User: The target is the bacterial endoribonuclease YoeB: MLKLTWTENALKDLDWWQQNDIKMLKKIIQICLEICKNPTTGLGKPEPLKFELQGYWSRRINQEHRIIYAFDENQVTITQCRFHYHK

The starting minibinder is: MKKTYRFRLTAFREDDGTYSVVLMRRVEDDGRSHRAAFLGQAPSLDAALDAFKAYVDENPTDGAVELEINVFDV

Predicted complex (target, then binder):
């Protein structure tokens, strides 16, 4: 199981979920744990991103929100967990 | 001149009465990232706190440790 790391932007998103929708916060963490088990398969329709976002992956939280992440052999880095892709 | 290391322990109570426990640590040295660790499923809040203690023992700090605890029933 890979190590889970969050960027500052992703933590701001997570804090927003904690303050505004606890059920969604739990769902997001659950998806992140699945990413750490299998970065390329599982919940949320994992998709590799292209072009300027090559090297990043996406998982669907719901119609409006995505988890954006990258990974290597040691860790998963969550860069965003609110809205569609931002930076 | 000792640093303060701030941790956030978030526990979600599951339908079966167990807890899913996540620990987040702010990495103040680089200021750009935060590390999270999944501490696992715990049968009680006491077990969740034991998991935190084990994490700190494996990841020692050179300063004070502050722990924020948030427990949610979802």
């Amino acid at each position: 199981m890979l190590k889970l790391t969050w960027t500052e932007n992703a933590l701001k998103d997570l804090d927003w979920w904690q303050q505004n929708d606890i059920k969604m916060l739990k769902k997001i963490i659950q998806i992140c744990l699945e990413i750490c088990k299998n970065p390329t398969t599982g919940l949320g329709k994992p998709e590799p991103l292209k072009f300027e976002l090559q090297g990043y992956w996406s998982r669907r939280i719901n119609q409006e929100h995505r988890i954006i992440y990258a990974f290597d052999e040691n860790q998963v880095t969550i860069t965003q967990c609110r809205f569609h892709y931002h930076k | 001149m000792k640093k303060t290391y701030r941790f956030r322990l978030t526990a979600f109570r599951e339908d079966d009465g167990t807890y899913s426990v996540v620990l987040m640590r702010r990495v103040e040295d680089d200021g750009r990232s935060h590390r999270a660790a999944f501490l696992g499923q715990a049968p009680s809040l006491d077990a969740a706190l034991d998991a935190f203690k084990a994490y700190v023992d494996e990841n020692p700090t050179d300063g004070a440790v502050e722990l924020e605890i948030n427990v949610f029933d979802v």

All structures and binding outcomes here are predictions, with no experiment behind them. Does binding get worse or better with the binder replacements F12Y+H34Y?

Model: Worse, most likely. Binder F12 rests against target L25, K26 and I29, while binder H34 touches target L11 and forms a backbone hydrogen bond with W6. The variant cannot be placed reliably, and neither tyrosine can be blamed alone. The starting design remains the baseline, on which the next step builds.

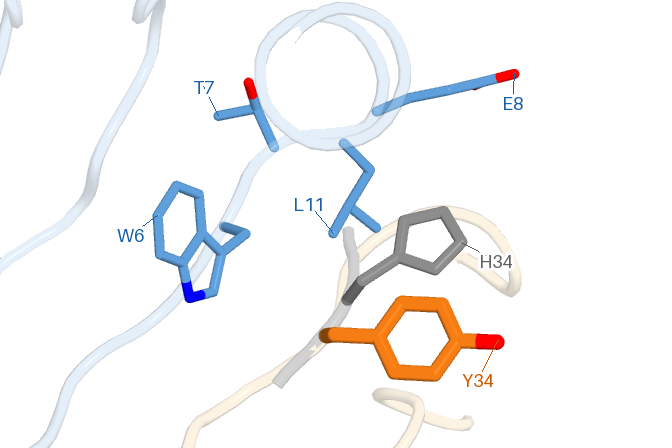
H34Y near target W6, T7, E8 and L11, with the old side chain gray, the new one orange and target residues blue. Throughout, dashed lines are the polar contacts of just the one model drawn; some don't hold up in repeat predictions, and the text doesn't count them.

User: Could V22M+R35V weaken the interaction?

Model: Unlikely; it should strengthen it greatly. Binder V22 only grazes target I29, whereas the longer M22 packs against both W6 and I29. R35V removes a positive charge beside target K3, leaving a valine that brushes L4 and T5. Fuller packing, less repulsion or both may outweigh the lost backbone bond between binder R32 and target E8. Both replacements enter the baseline.

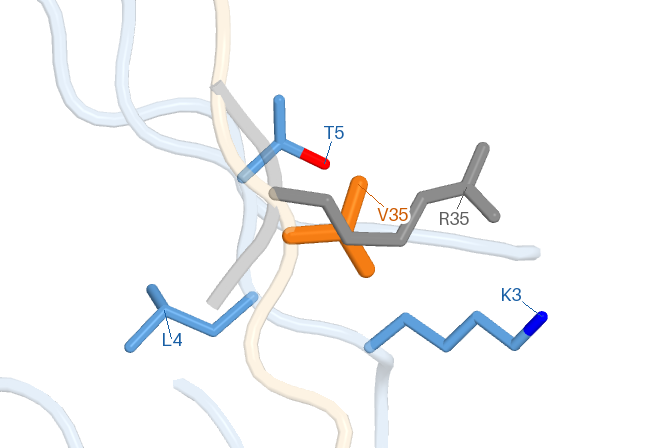
R35V beside target K3, L4 and T5.

User: Pick the word for binding with F38L+K53R: stronger or weaker?

Model: Weaker, by a large predicted margin. Neither position keeps steady contact with the target before or after, so the contacts do not explain the drop. The baseline stays.

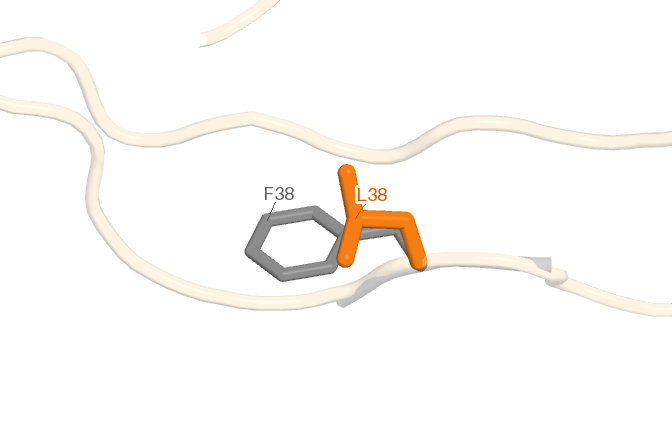
F38L, with no target residue close enough to draw.

User: Does F12Y+F72Y favour or disfavour binding?

Model: It strongly disfavours predicted binding. In the baseline, binder F12 lies against target I22, L25, K26 and I29, and binder F72 against target Q18 and I22. The variant has no dependable pose and is dropped. Added hydroxyls may be hard to accommodate on this largely nonpolar helix face.

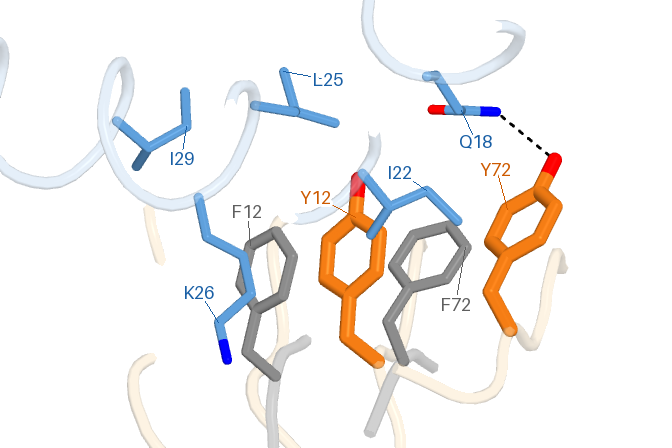
F12Y+F72Y with target Q18, I22, L25, K26 and I29.

User: If R32I+F72R were made, would binding suffer?

Model: Yes, it is expected to suffer badly. Binder R32 only skims target E8, while F72R puts a flexible, charged chain where a ring covers target Q18 and I22. That could be the costlier change, but no trustworthy placement emerges to support the idea. Neither is kept.

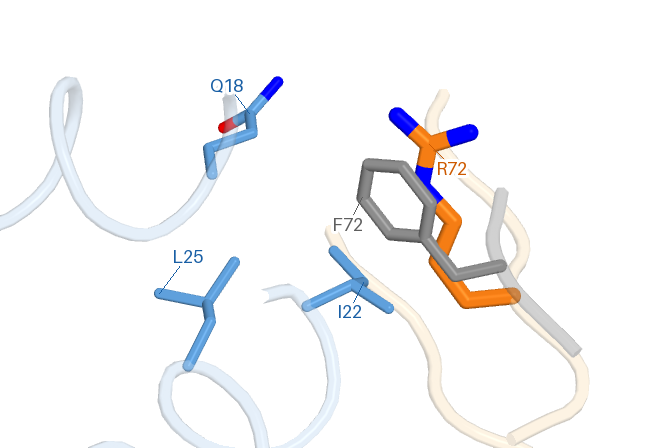
F72R near target Q18, I22 and L25.

User: Is binding worse or better with H34T+L39V?

Model: Much worse, most likely. Binder T34 loses the histidine's contacts with target W6 and L11, and binder A36 loses its backbone bond and packing with target L4. Binder V39 touches target L4 and C36 as well as L33, and binder A37 also meets L4, but this apparently cannot replace the pairing between the two proteins' strands. The baseline stands.

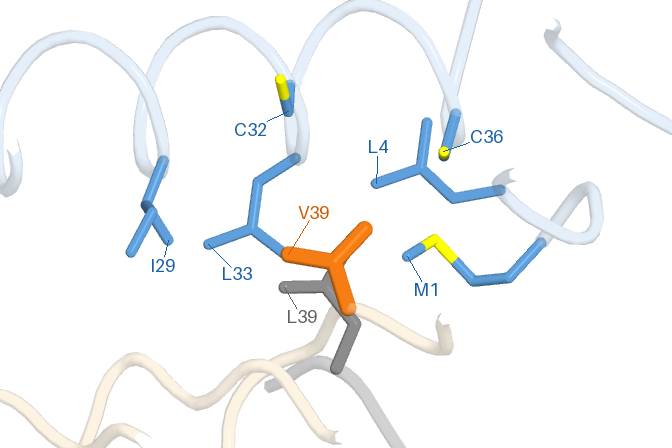
L39V among target L4, C32, L33 and C36.

User: Could F12I+L39M weaken the interaction?

Model: Yes, it likely weakens it sharply. Binder I12 keeps target K26 and I29 but no longer reaches I22 or L25. Binder E14 trades its salt bridge with target K26 for a hydrogen bond to Q30, and binder H34 loses its bond to target W6. Although M39 spreads across target L4, C32, L33 and C36, the extra packing seems not to compensate, and the pair is discarded.

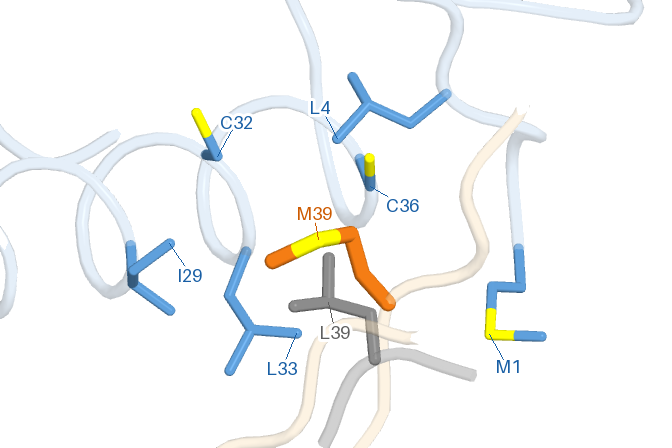
L39M among target L4, C32, L33 and C36.

User: Stronger or weaker with F12Q+F72W?

Model: Far weaker, as modelled, with no reliable pose. Glutamine brings a polar amide to the patch around target L25 and I29, and tryptophan needs more room beside target I22. Either could be responsible, and the baseline keeps both phenylalanines.

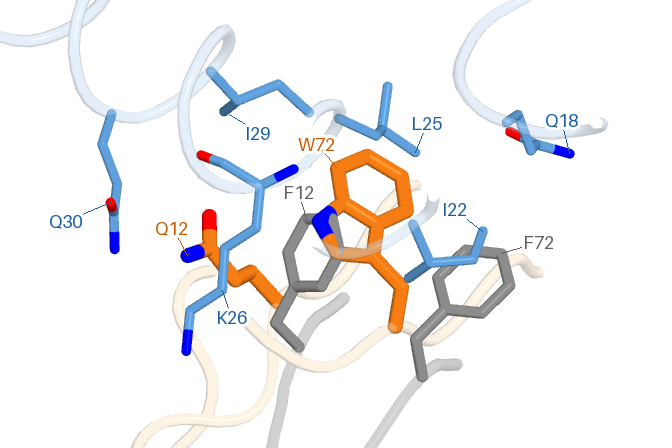
F12Q+F72W laid onto the earlier pose, near target Q18, I22, L25, K26 and I29.

User: Comment on whether L39V+N70R favours or disfavours binding.

Model: It should disfavour binding heavily. Binder R70 grazes target Q18 just as the asparagine does, and V39 adds target L4, W6 and I29 to its contacts. But the binder moves: its M22 and M24 leave target W6, and its R8 loses a salt bridge with target D15. Those losses may outweigh the new packing. The baseline is unchanged.

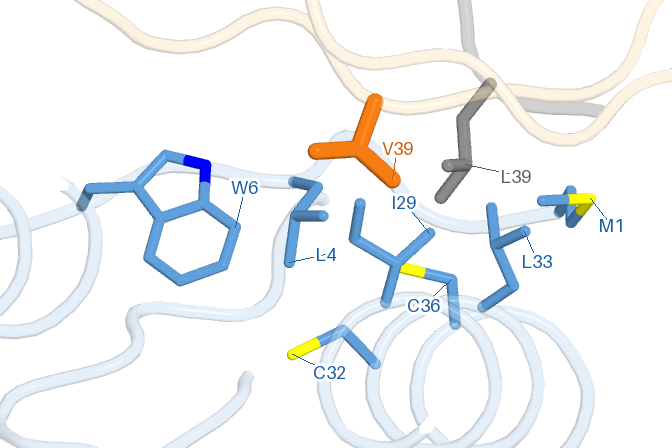
L39V with target L4, W6, I29 and L33.

User: Would binding suffer with E14V+R32N?

Model: Yes, severely, according to the prediction. Valine cannot make binder E14's salt bridge with target K26, whereas binder R32 has little contact to lose. The missing bridge is a plausible cause, though the variant's placement is too uncertain to tell. Neither carries forward.

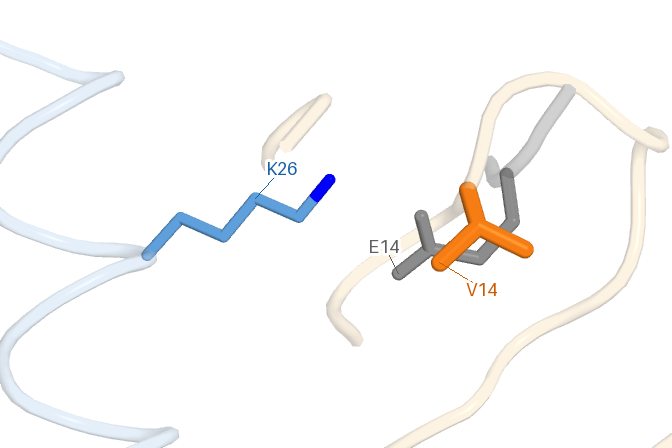
E14V laid onto the earlier pose, beside target K26.

User: Does binding get worse or better with S33M+H34I?

Model: Much worse, most likely. Binder S33 lightly touches target T5, W6 and T7, next to the backbone bond between binder H34 and target W6. Two bulky nonpolar side chains might disturb that strand pairing, but there is no credible pose to inspect. The baseline holds.

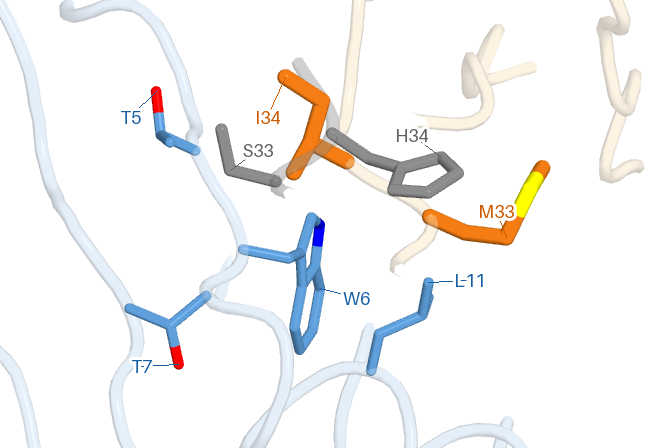
S33M+H34I laid onto the earlier pose, with target T5, W6, T7 and L11.

User: Could H34D+G63A weaken the interaction?

Model: Yes, it likely does. Binder D34 merely brushes target T5 and W6, without the backbone bond or the packing against L11. A short, charged side chain is probably a poor partner for that leucine. Binder loop position 63 has no steady target contact either way, though an indirect effect is possible. Both are set aside.

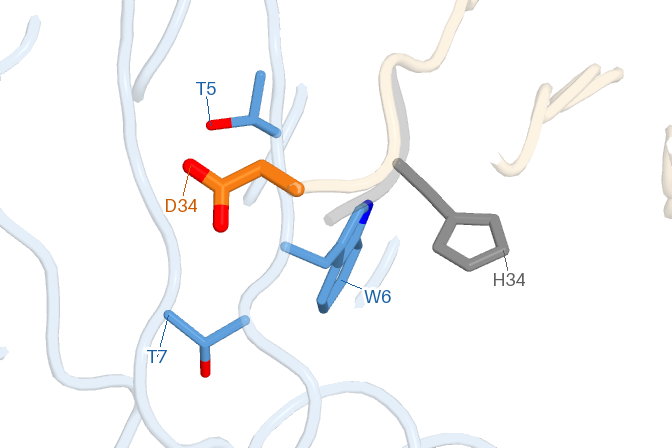
H34D near target T5, W6 and T7, with the old binder laid onto the new pose.

User: Which word fits M24R+H34R: stronger or weaker?

Model: Weaker, and the computed drop is large. Binder M24 sits against target W6, L11 and L14; R24 keeps both leucines and adds a salt bridge to D15 and a hydrogen bond to Q18. However, the binder repositions, its R34 disengages, and its A36 lets go of target L4. The new polar contacts seem a poor trade for strand pairing, and the baseline stays.

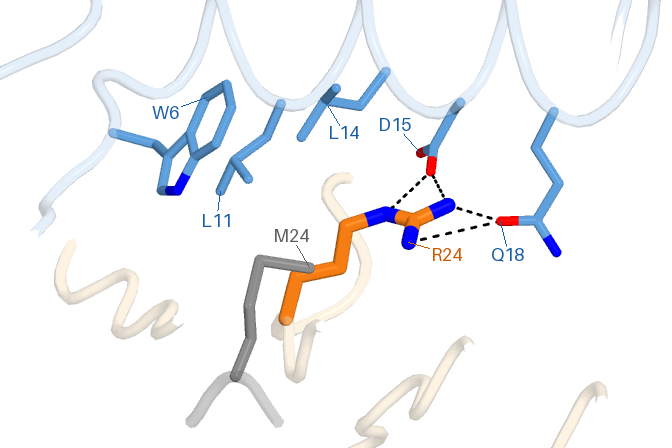
M24R with target W6, L11, L14, D15 and Q18.

User: Does R8K+R32E favour or disfavour binding?

Model: It is predicted to disfavour it greatly. Binder K8 stays positive but hydrogen-bonds to target Q18 instead of bridging to D15, so arginine's reach and forked tip may matter. Binder E32 loses the light touch on target E8, perhaps through like-charge repulsion. Neither is retained.

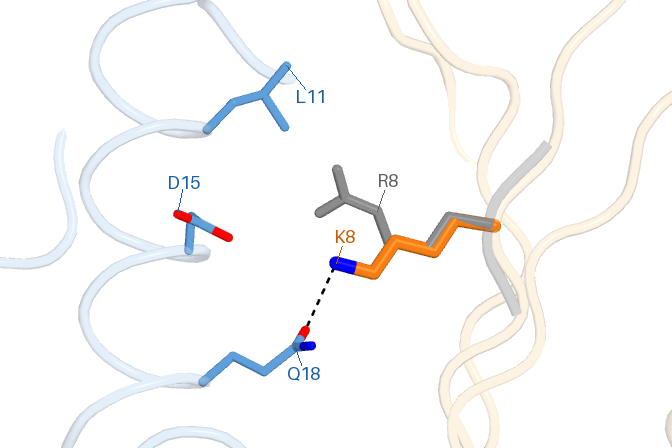
R8K near target L11, D15 and Q18.

User: If R8E+F72Y were made, would binding suffer?

Model: Yes, it should suffer greatly. Glutamate at binder position 8 cannot pair with the likewise negative target D15 and bonds to Q18 instead. Binder Y72 keeps target I22 but loses Q18. The backbone bonds to target L4 and W6 also disappear, suggesting that the disturbance spreads. The baseline remains.

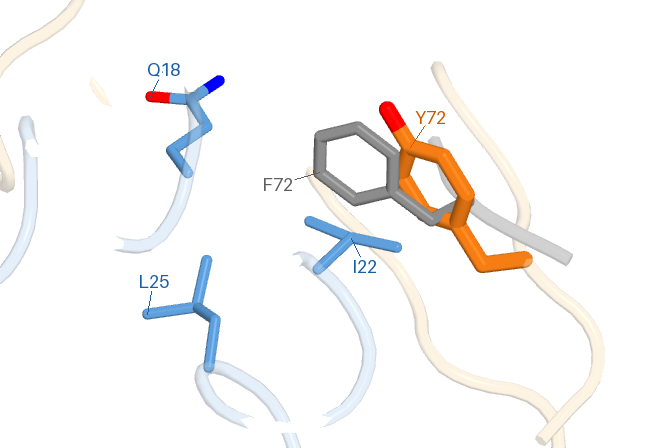
F72Y beside target Q18, I22 and L25.

User: Is binding worse or better with M24L+L67F?

Model: Better, most likely. Binder L24 only grazes target L11 and L14, giving up the methionine's closer packing, and binder F67 has no steady target contact. The gain may come from nearby rearrangement: binder V35 takes over from H34 in the backbone bond to target W6, while target E8 gains a salt bridge from binder R26 and a hydrogen bond from binder S33. Neither replacement can be credited alone, and both join the baseline.

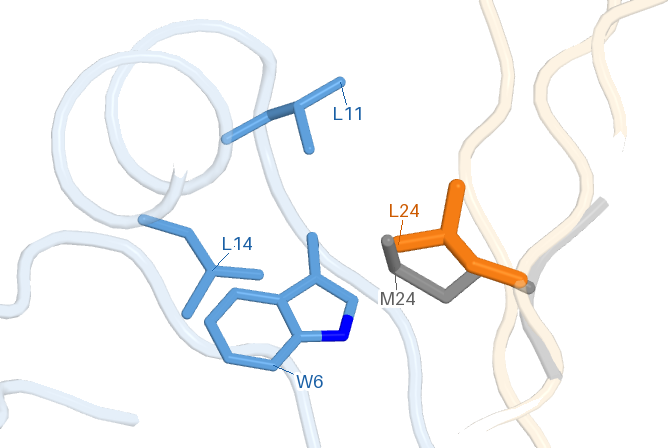
M24L with target W6, L11 and L14.

User: Could F12Y+N70S weaken the interaction?

Model: Yes, it likely weakens it drastically, leaving no convincing pose. Binder N70 hardly touches target Q18, so suspicion falls on the hydroxyl added where binder F12 meets target I22, L25, K26 and I29. That fits the other steps containing F12Y, although none isolates it. The pair is dropped.

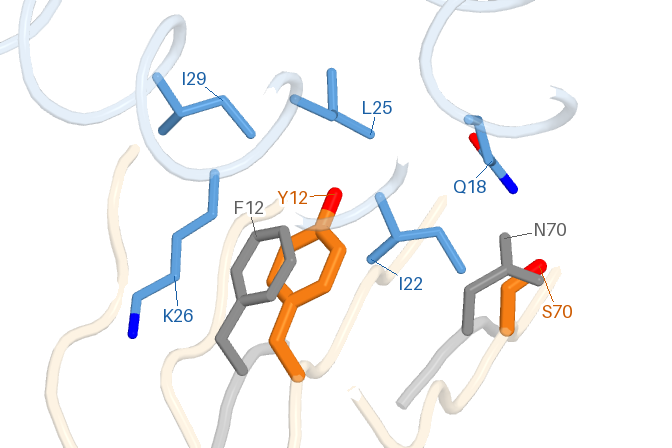
F12Y+N70S near target Q18, I22, L25, K26 and I29.

User: Which design comes out best, and what does this target want from a binder?

Model: The best carries V22M+M24L+R35V+L67F, with a confidently modelled interface and far better predicted binding than the start: MKKTYRFRLTAFREDDGTYSVMLLRRVEDDGRSHVAAFLGQAPSLDAALDAFKAYVDENPTDGAVEFEINVFDV

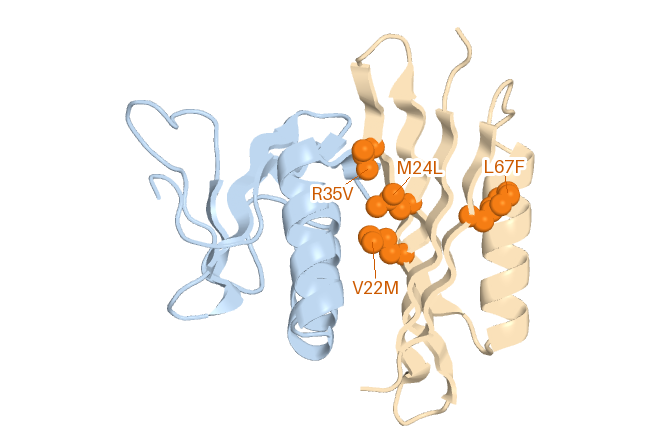
The final complex, with the target pale blue, the binder pale orange and side chains that differ from the start as orange spheres.

The predictions favour a binder strand that pairs with the target's strand, here through the backbones of binder V35 and A37 against target W6 and L4. Beside it, they favour nonpolar cover for the target's helices: binder F12 and F72 around target I22, binder V74 on target I22, K23 and K26, binder M22 on target I29, and binder L39 on target C32 and L33. Complementary charges complete the interface, with binder R8, E14 and R26 meeting target D15, K26 and E8, respectively.

Because replacements come in pairs, lessons about single positions remain inferences. Still, the predictions argue against altering binder F12 or F72, even to tyrosine, replacing binder H34 or L39, breaking the salt bridges, or placing a positive charge near target K3. Extra contacts do not appear to pay when they cost strand pairing or an existing salt bridge.